# A minibinder for an Imm33 domain protein

The target is the immunity protein Imm33 domain-containing protein from an unclassified Frondihabitans.

Target sequence: MTTEFIRHAGDSLASTRILDGSSPLGWAFREAPVAPEDNGWRFLSQDDNETFINTPGNIRVADFNAVAEIEPAVIAIYGFPVGTDLTFVIEPSGARKFVDNTTREEVALPYLP

Starting binder: MKFSLDISFEEFIEIVEETKKKWESSIKELAEEYGVDFDELKKEYEPILIVNIRIFFRMYERKQR

Here is the predicted structure of the unmutated complex.
Amino acid sequence: MTTEFIRHAGDSLASTRILDGSSPLGWAFREAPVAPEDNGWRFLSQDDNETFINTPGNIRVADFNAVAEIEPAVIAIYGFPVGTDLTFVIEPSGARKFVDNTTREEVALPYLP
Amino acid sequence: MKFSLDISFEEFIEIVEETKKKWESSIKELAEEYGVDFDELKKEYEPILIVNIRIFFRMYERKQR
């Protein structure tokens, strides 16, 4: 059972390395959906390279709330529009932030509980 | 920038075509293993393949501008 952080959040595509816990989130972007249940979010791990991404099975459909259970910071960006393109950074302190790949500035995030 | 590639257009196209072949082969193996129709299974995976190619294109595109 997956915690429902956001009702009707839909599905995303996510690296198996995020889903199995072997590598943390590194790249999050939102694009036009390819199916009715697809919310447009794509989540790649810090370790994903082009070979991994281009290998069948390494990027999978995942309930958005399942990704949020693994990395709660994605809750804060859920409502960002199609075209959003972010690098995810875990600082040595453990602090998490998103950096906008277009503006190259840290993204202001809404408060989460 | 992380998640970018500096490759030629010709190399980009070659990798896309190889990726499509890998997907077709993987789908054929799954269809045989589970005894399901290949064309139906291929249709089911097509949106995921499209997304995988879009991710790769974003990496390529970053180095072009």

Every structure and outcome here is computed, and none is measured.

## The second helix and the N-terminal loop

The first mutant carries Pro47→Trp in the binder's second helix, where proline rests against target Val34. It is predicted to bind far worse than the starting design and is set aside. No reliable bound arrangement emerges, so we can only infer that the large indole fits poorly or that proline's particular shape matters.

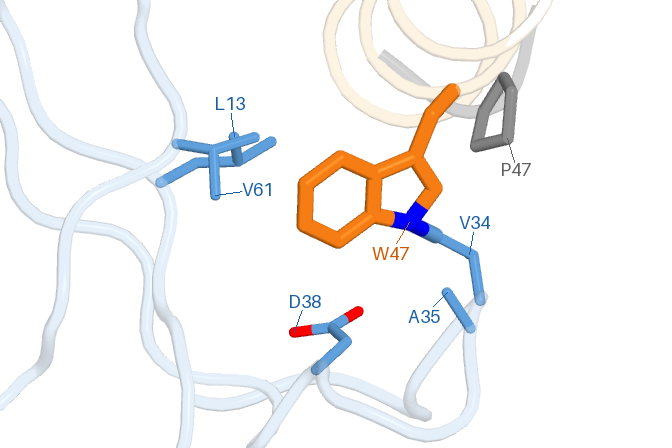
Pro47→Trp near target Leu13, Val34 and Val61, with the old side chain gray, the new one orange and target residues blue. Each close-up shows one of several predicted models, with close polar atoms joined by dashes; a bond that most other predictions lack is treated as absent in the text.

Phe3→Met alters the binder's N-terminal loop, where phenylalanine lies against target Gly26, Trp27, Gln46 and Asp48. A weaker binder is expected, so Phe3 stays. The mutant's placement is uncertain, but a flexible methionine may cover this patch less well than a flat, rigid ring.

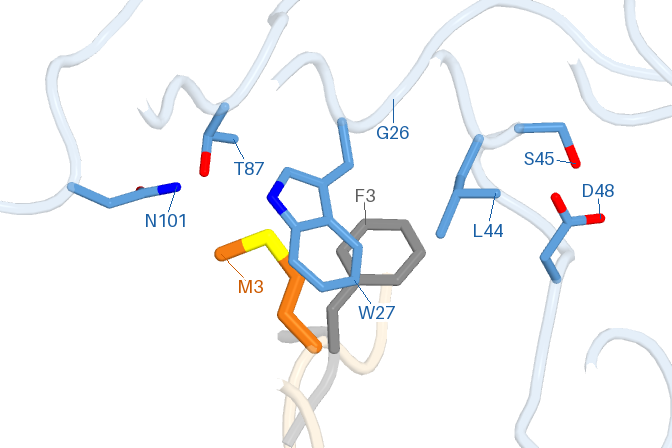
Phe3→Met beside target Gly26, Trp27 and Asp48.

The next mutant pairs Trp23→Ser in the first helix with Asn52→Ala in the second. The tryptophan touches target Pro56, and the asparagine target Ile59. The pair is predicted to bind far worse and is dropped. The model cannot place it with confidence. Shrinking both side chains may remove too much contact surface, though neither edit can be blamed alone.

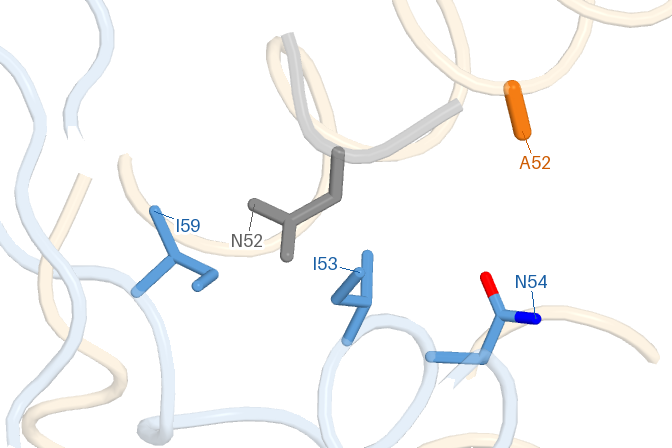
Asn52→Ala near target Ile53, Asn54 and Ile59, with the mutant overlaid on the earlier design's pose.

Phe56→Leu replaces a second-helix ring that meets target Glu50 and Asn54. This mutant is predicted to bind better and becomes the best design so far. Leucine contacts target Glu50 and Ile53, while binder Lys22 gains a hydrogen bond to target Asn54. The smaller, branched side chain probably fits well against the hydrophobic isoleucine and leaves the asparagine room for a polar partner.

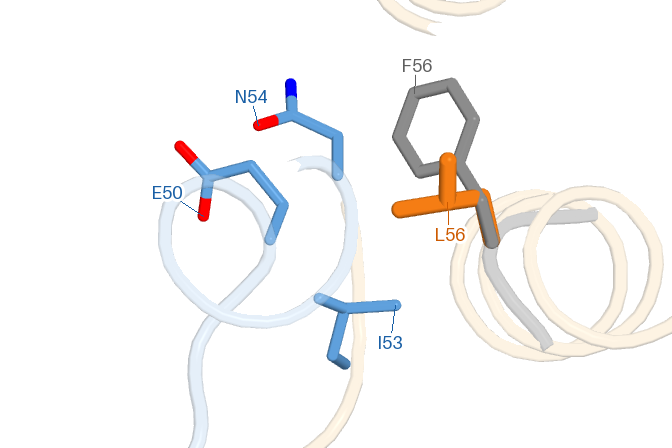
Phe56→Leu with target Glu50, Ile53 and Asn54.

With Leu56 in place, Phe3→Trp in the loop joins Arg54→Leu and Met59→Ile in the second helix. Binder Phe3 covers the patch around target Trp27, and binder Met59 touches target Trp27, Glu50 and Ile53. The arginine forms a salt bridge with target Glu31 and a hydrogen bond to the backbone of target Ala32. The combination is expected to be a far weaker binder and is discarded. It has no dependable pose. Leucine cannot make arginine's polar bonds, but either of the other shape changes could also contribute.

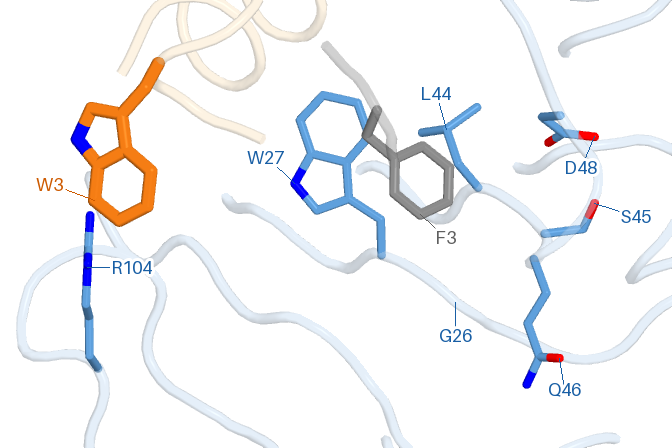
Phe3→Trp near target Gly26, Trp27 and Gln46, with the mutant overlaid on the earlier design's pose.

## The first helix and target Pro56

Lys2→Arg in the loop comes with Glu18→Asp and Ser26→Tyr in the first helix. The lysine hydrogen-bonds to the backbone of target Gln46, the glutamate grazes target Asn54, and the serine touches target Pro56. Better binding is predicted, and all three edits are carried forward. Binder Arg2 only brushes its partner, Asp18 remains peripheral, and Tyr26 lies against the target proline. Aromatic rings pair well with proline, making tyrosine a plausible but unproven source of the gain.

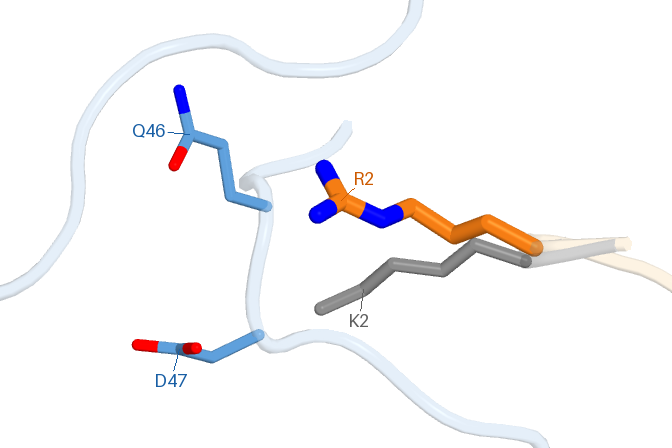
Lys2→Arg beside target Gln46 and Asp47.

Glu32→Lys reverses a charge at a first-helix position that has no lasting contact with the target. Predicted binding is about the same, and Glu32 is retained. The lysine finds no steady partner either, presumably because it sits too far from the interface.

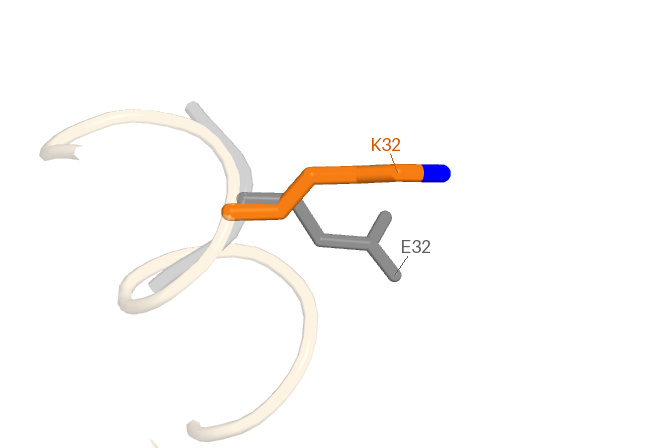
Glu32→Lys, with no target residue near enough to draw.

Another mutant combines Ile13→Glu and Trp23→Ser in the first helix with Phe38→Tyr in the second. Only the tryptophan has a steady partner, target Pro56. The mutant is expected to bind about as well as the best design so far and is not adopted. Serine scarcely reaches the proline. Binder Tyr26 may now compensate, or the earlier loss with Trp23→Ser may have depended on Asn52→Ala.

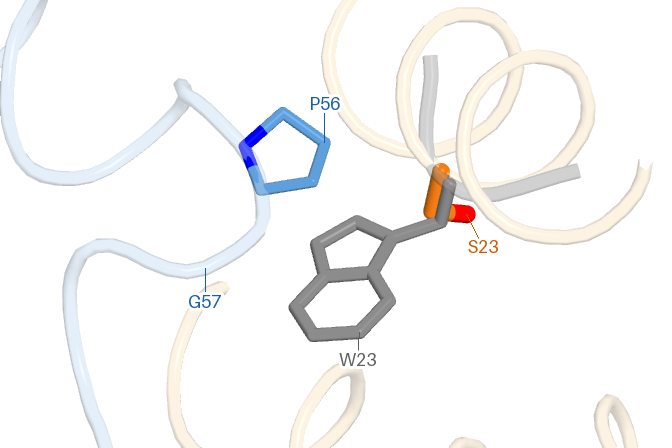
Trp23→Ser beside target Pro56 and Gly57.

Tyr26→Pro changes the binder's other ring on target Pro56. Predicted binding is far worse, so tyrosine stays. The new proline makes no lasting target contact, although binder Asn52 gains a hydrogen bond to the backbone of target Ile53. Proline lacks the backbone NH that helps hold a helix together, so distortion of the first helix probably adds to the lost packing.

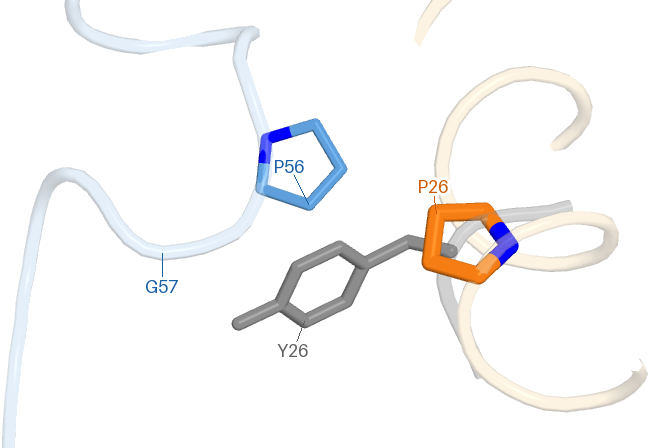
Tyr26→Pro near target Pro56 and Gly57.

## Around target Val34

Pro47→Ala and Ile50→Val trim the second helix, where the proline rests on target Val34 and the isoleucine just reaches it. This mutant is predicted to bind worse, and neither edit is kept. Alanine still contacts that target residue and valine still skims it, so the contacts do not explain the loss.

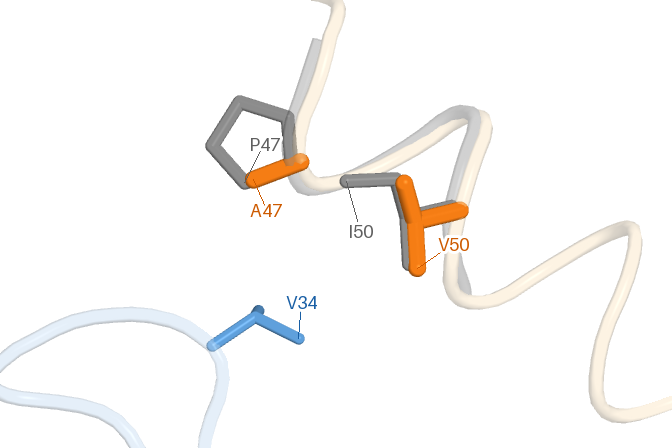
Pro47→Ala and Ile50→Val beside target Val34.

Pro47→Val changes the same partner of target Val34 on its own. The result is expected to be a weaker binder, and proline remains. Valine keeps the local contact, but binder Arg54 no longer packs against target Glu31 and moves away from the like-charged target Arg42. Since mutants with large, small and branched replacements all lose ground, proline may be setting a backbone geometry that positions this helix.

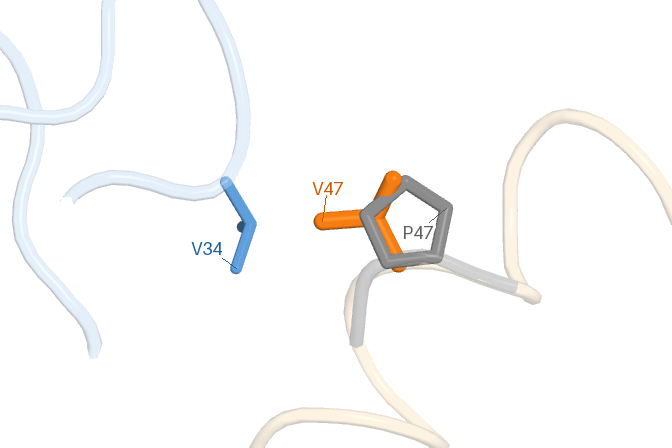
Pro47→Val against target Val34.

## The surface from target Asn54 to Trp27

Asn52→Ser shortens a second-helix side chain that leans on target Ile59. Predicted to bind better, this mutant becomes the best design so far. Serine only grazes target Ile53 and Ile59, but target Asn54 gains a hydrogen bond from binder Asp18 and packing from binder Lys22 and Leu56. A small polar residue may let both helices settle closer. Small size is no guarantee, given the earlier mutant containing alanine here.

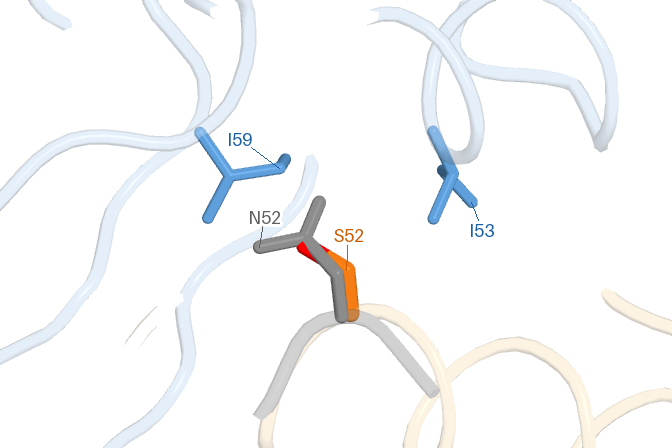
Asn52→Ser near target Ile53 and Ile59.

Asp18→Tyr and Lys22→Tyr in the first helix accompany Ile55→Val in the second. The aspartate and lysine hydrogen-bond to target Asn54, and the lysine also touches target Pro56. The isoleucine sits among target Trp27, Phe29, Leu44 and Ile53. A far weaker binder is expected, and the edits are dropped.

Valine keeps the same neighbours and binder Tyr22 meets target Thr55 and Pro56, but neither tyrosine preserves its predecessor's hydrogen bond. Binder Trp23 gains one to the backbone of target Asn54. Farther away, binder Ile48 loses its packing with target Leu13, and binder Arg54 its bond to target Ala32. Lost polar bonds and a less well filled pocket could both contribute.

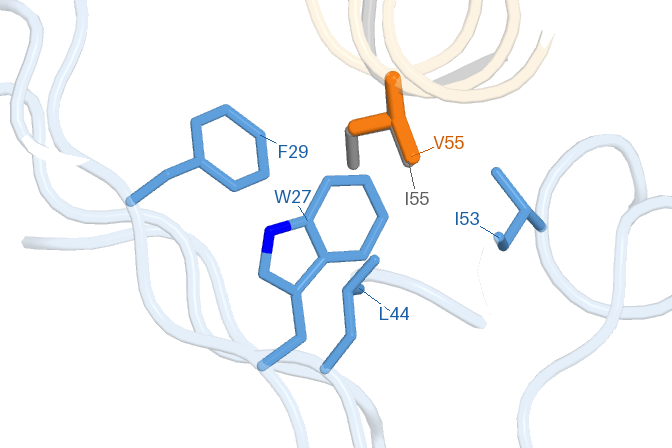
Ile55→Val among target Trp27, Phe29, Leu44 and Ile53.

Phe3→Lys puts a charge in place of the loop ring that covers target Gly26, Trp27, Ser45 and Gln46. The mutant is predicted to bind worse and is not kept. Lysine hydrogen-bonds to the backbone of target Gln46 and touches target Asp48, but leaves the tryptophan. Binder Met59 picks up target Asn49, while binder Leu56 loses target Asn54. Together with the methionine result, this suggests that flexible chains substitute poorly for the phenyl ring.

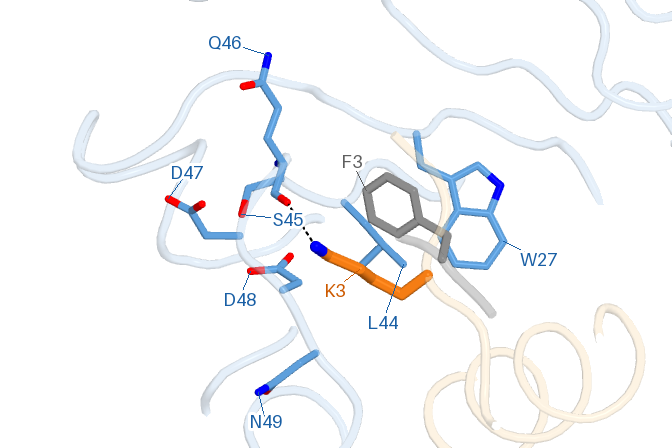
Phe3→Lys near target Trp27, Gln46 and Asp48.

Ile15→Leu and Trp23→Tyr both lie in the first helix, where the isoleucine skims target Glu50 and Asn54 and the tryptophan meets target Pro56. The pair is expected to give a stronger binder, and both edits enter the best design so far. Leucine now packs against target Asn54, while tyrosine keeps a ring on the proline. Leucine's different branching and greater preference for helices may help, but the two effects cannot be separated.

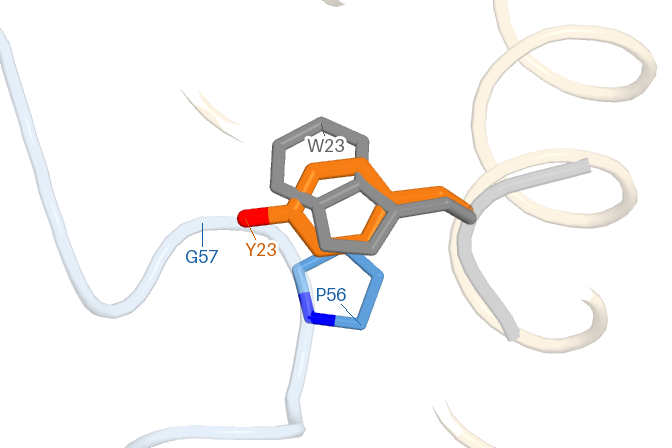
Trp23→Tyr beside target Pro56 and Gly57.

Met1→Ser changes the binder's N-terminus, which has no steady partner, and Arg62→Lys changes a second-helix residue that lies on target Trp27 and forms a salt bridge with target Asp85. Predicted binding is essentially unchanged, and neither edit is adopted. Serine stays free and lysine preserves both interactions, although binder Phe3 loses touch with target Ser45. Either long, positive side chain seems adequate here.

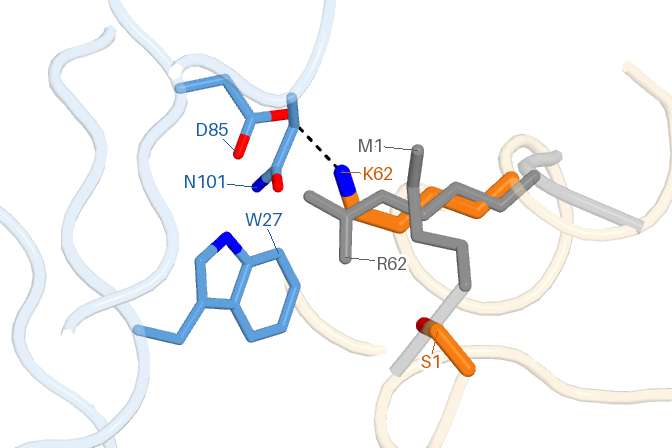
The Arg62→Lys and Met1→Ser mutant, with target Trp27, Asp85 and Asn101.

Arg2→Asn in the loop joins Thr19→Gln and Lys22→Tyr in the first helix. The arginine lightly brushes target Gly26, Gln46, Thr87 and Phe88. The threonine and lysine both contact and hydrogen-bond to target Asn54, and the lysine also reaches target Pro56. This mutant is predicted to bind far worse and is set aside.

Binder Asn2 has no steady contact, Gln19 bonds instead to the backbone of target Ile53, and binder Tyr22 keeps the packing without the hydrogen bond. Target Asn54 also loses its bond from binder Asp18 and its packing with binder Leu15, and binder Phe3 slips off target Ser45. Disruption of the polar network is a likely cause, although Lys22→Tyr is never tested alone.

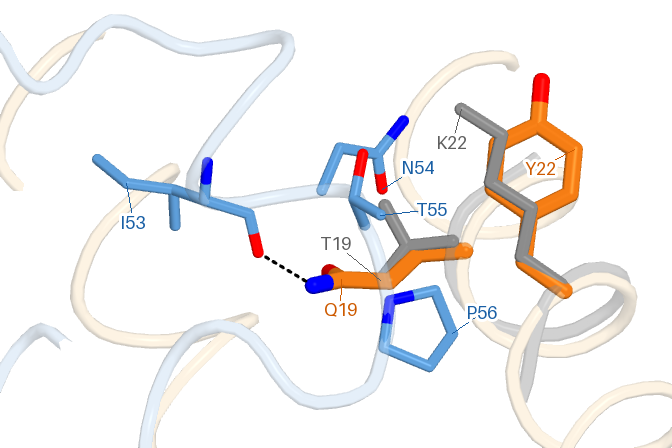
Lys22→Tyr and Thr19→Gln near target Ile53, Asn54, Thr55 and Pro56.

## The whole interface

The best design overall carries Lys2→Arg, Ile15→Leu, Glu18→Asp, Trp23→Tyr, Ser26→Tyr, Asn52→Ser and Phe56→Leu. It is predicted to bind far better than the starting design, and its interface is modelled with confidence.

Final binder: MRFSLDISFEEFIELVEDTKKKYESYIKELAEEYGVDFDELKKEYEPILIVSIRILFRMYERKQR

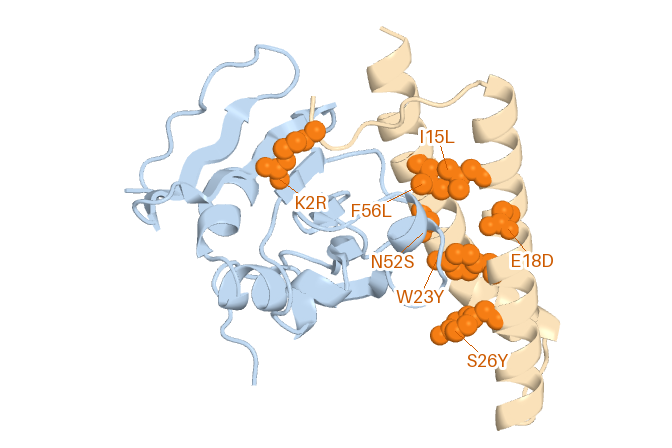
The final complex, with the target pale blue, the binder pale orange and side chains that differ from the start as orange spheres.

The predictions favor a hydrophobic face on the second helix. Binder Ile48 and Val51 meet target Leu13, while binder Ile55, Leu56 and Met59 cover the region around target Trp27 and Ile53. Positive side chains border this face, with binder Arg54 and Arg58 pairing with target Glu31, and arginine or lysine at binder position 62 with target Asp85. Several of these roles rest on modelled contacts alone. Single edits give firmer support to binder Phe3, Pro47, Ser52 and Leu56.

On the first helix, the predictions favor hydrogen-bonding partners for target Asn54, supplied by binder Asp18, Thr19 and Lys22 with Leu15 alongside. They also favor aromatic cover for target Pro56, though the ring at binder position 23 appears dispensable when Tyr26 is present. The binder changes to avoid are flexible chains at position 3, proline at 26, replacement of Pro47, and combinations that remove the polar bonds of Arg54 or put bulky rings in place of the partners of target Asn54.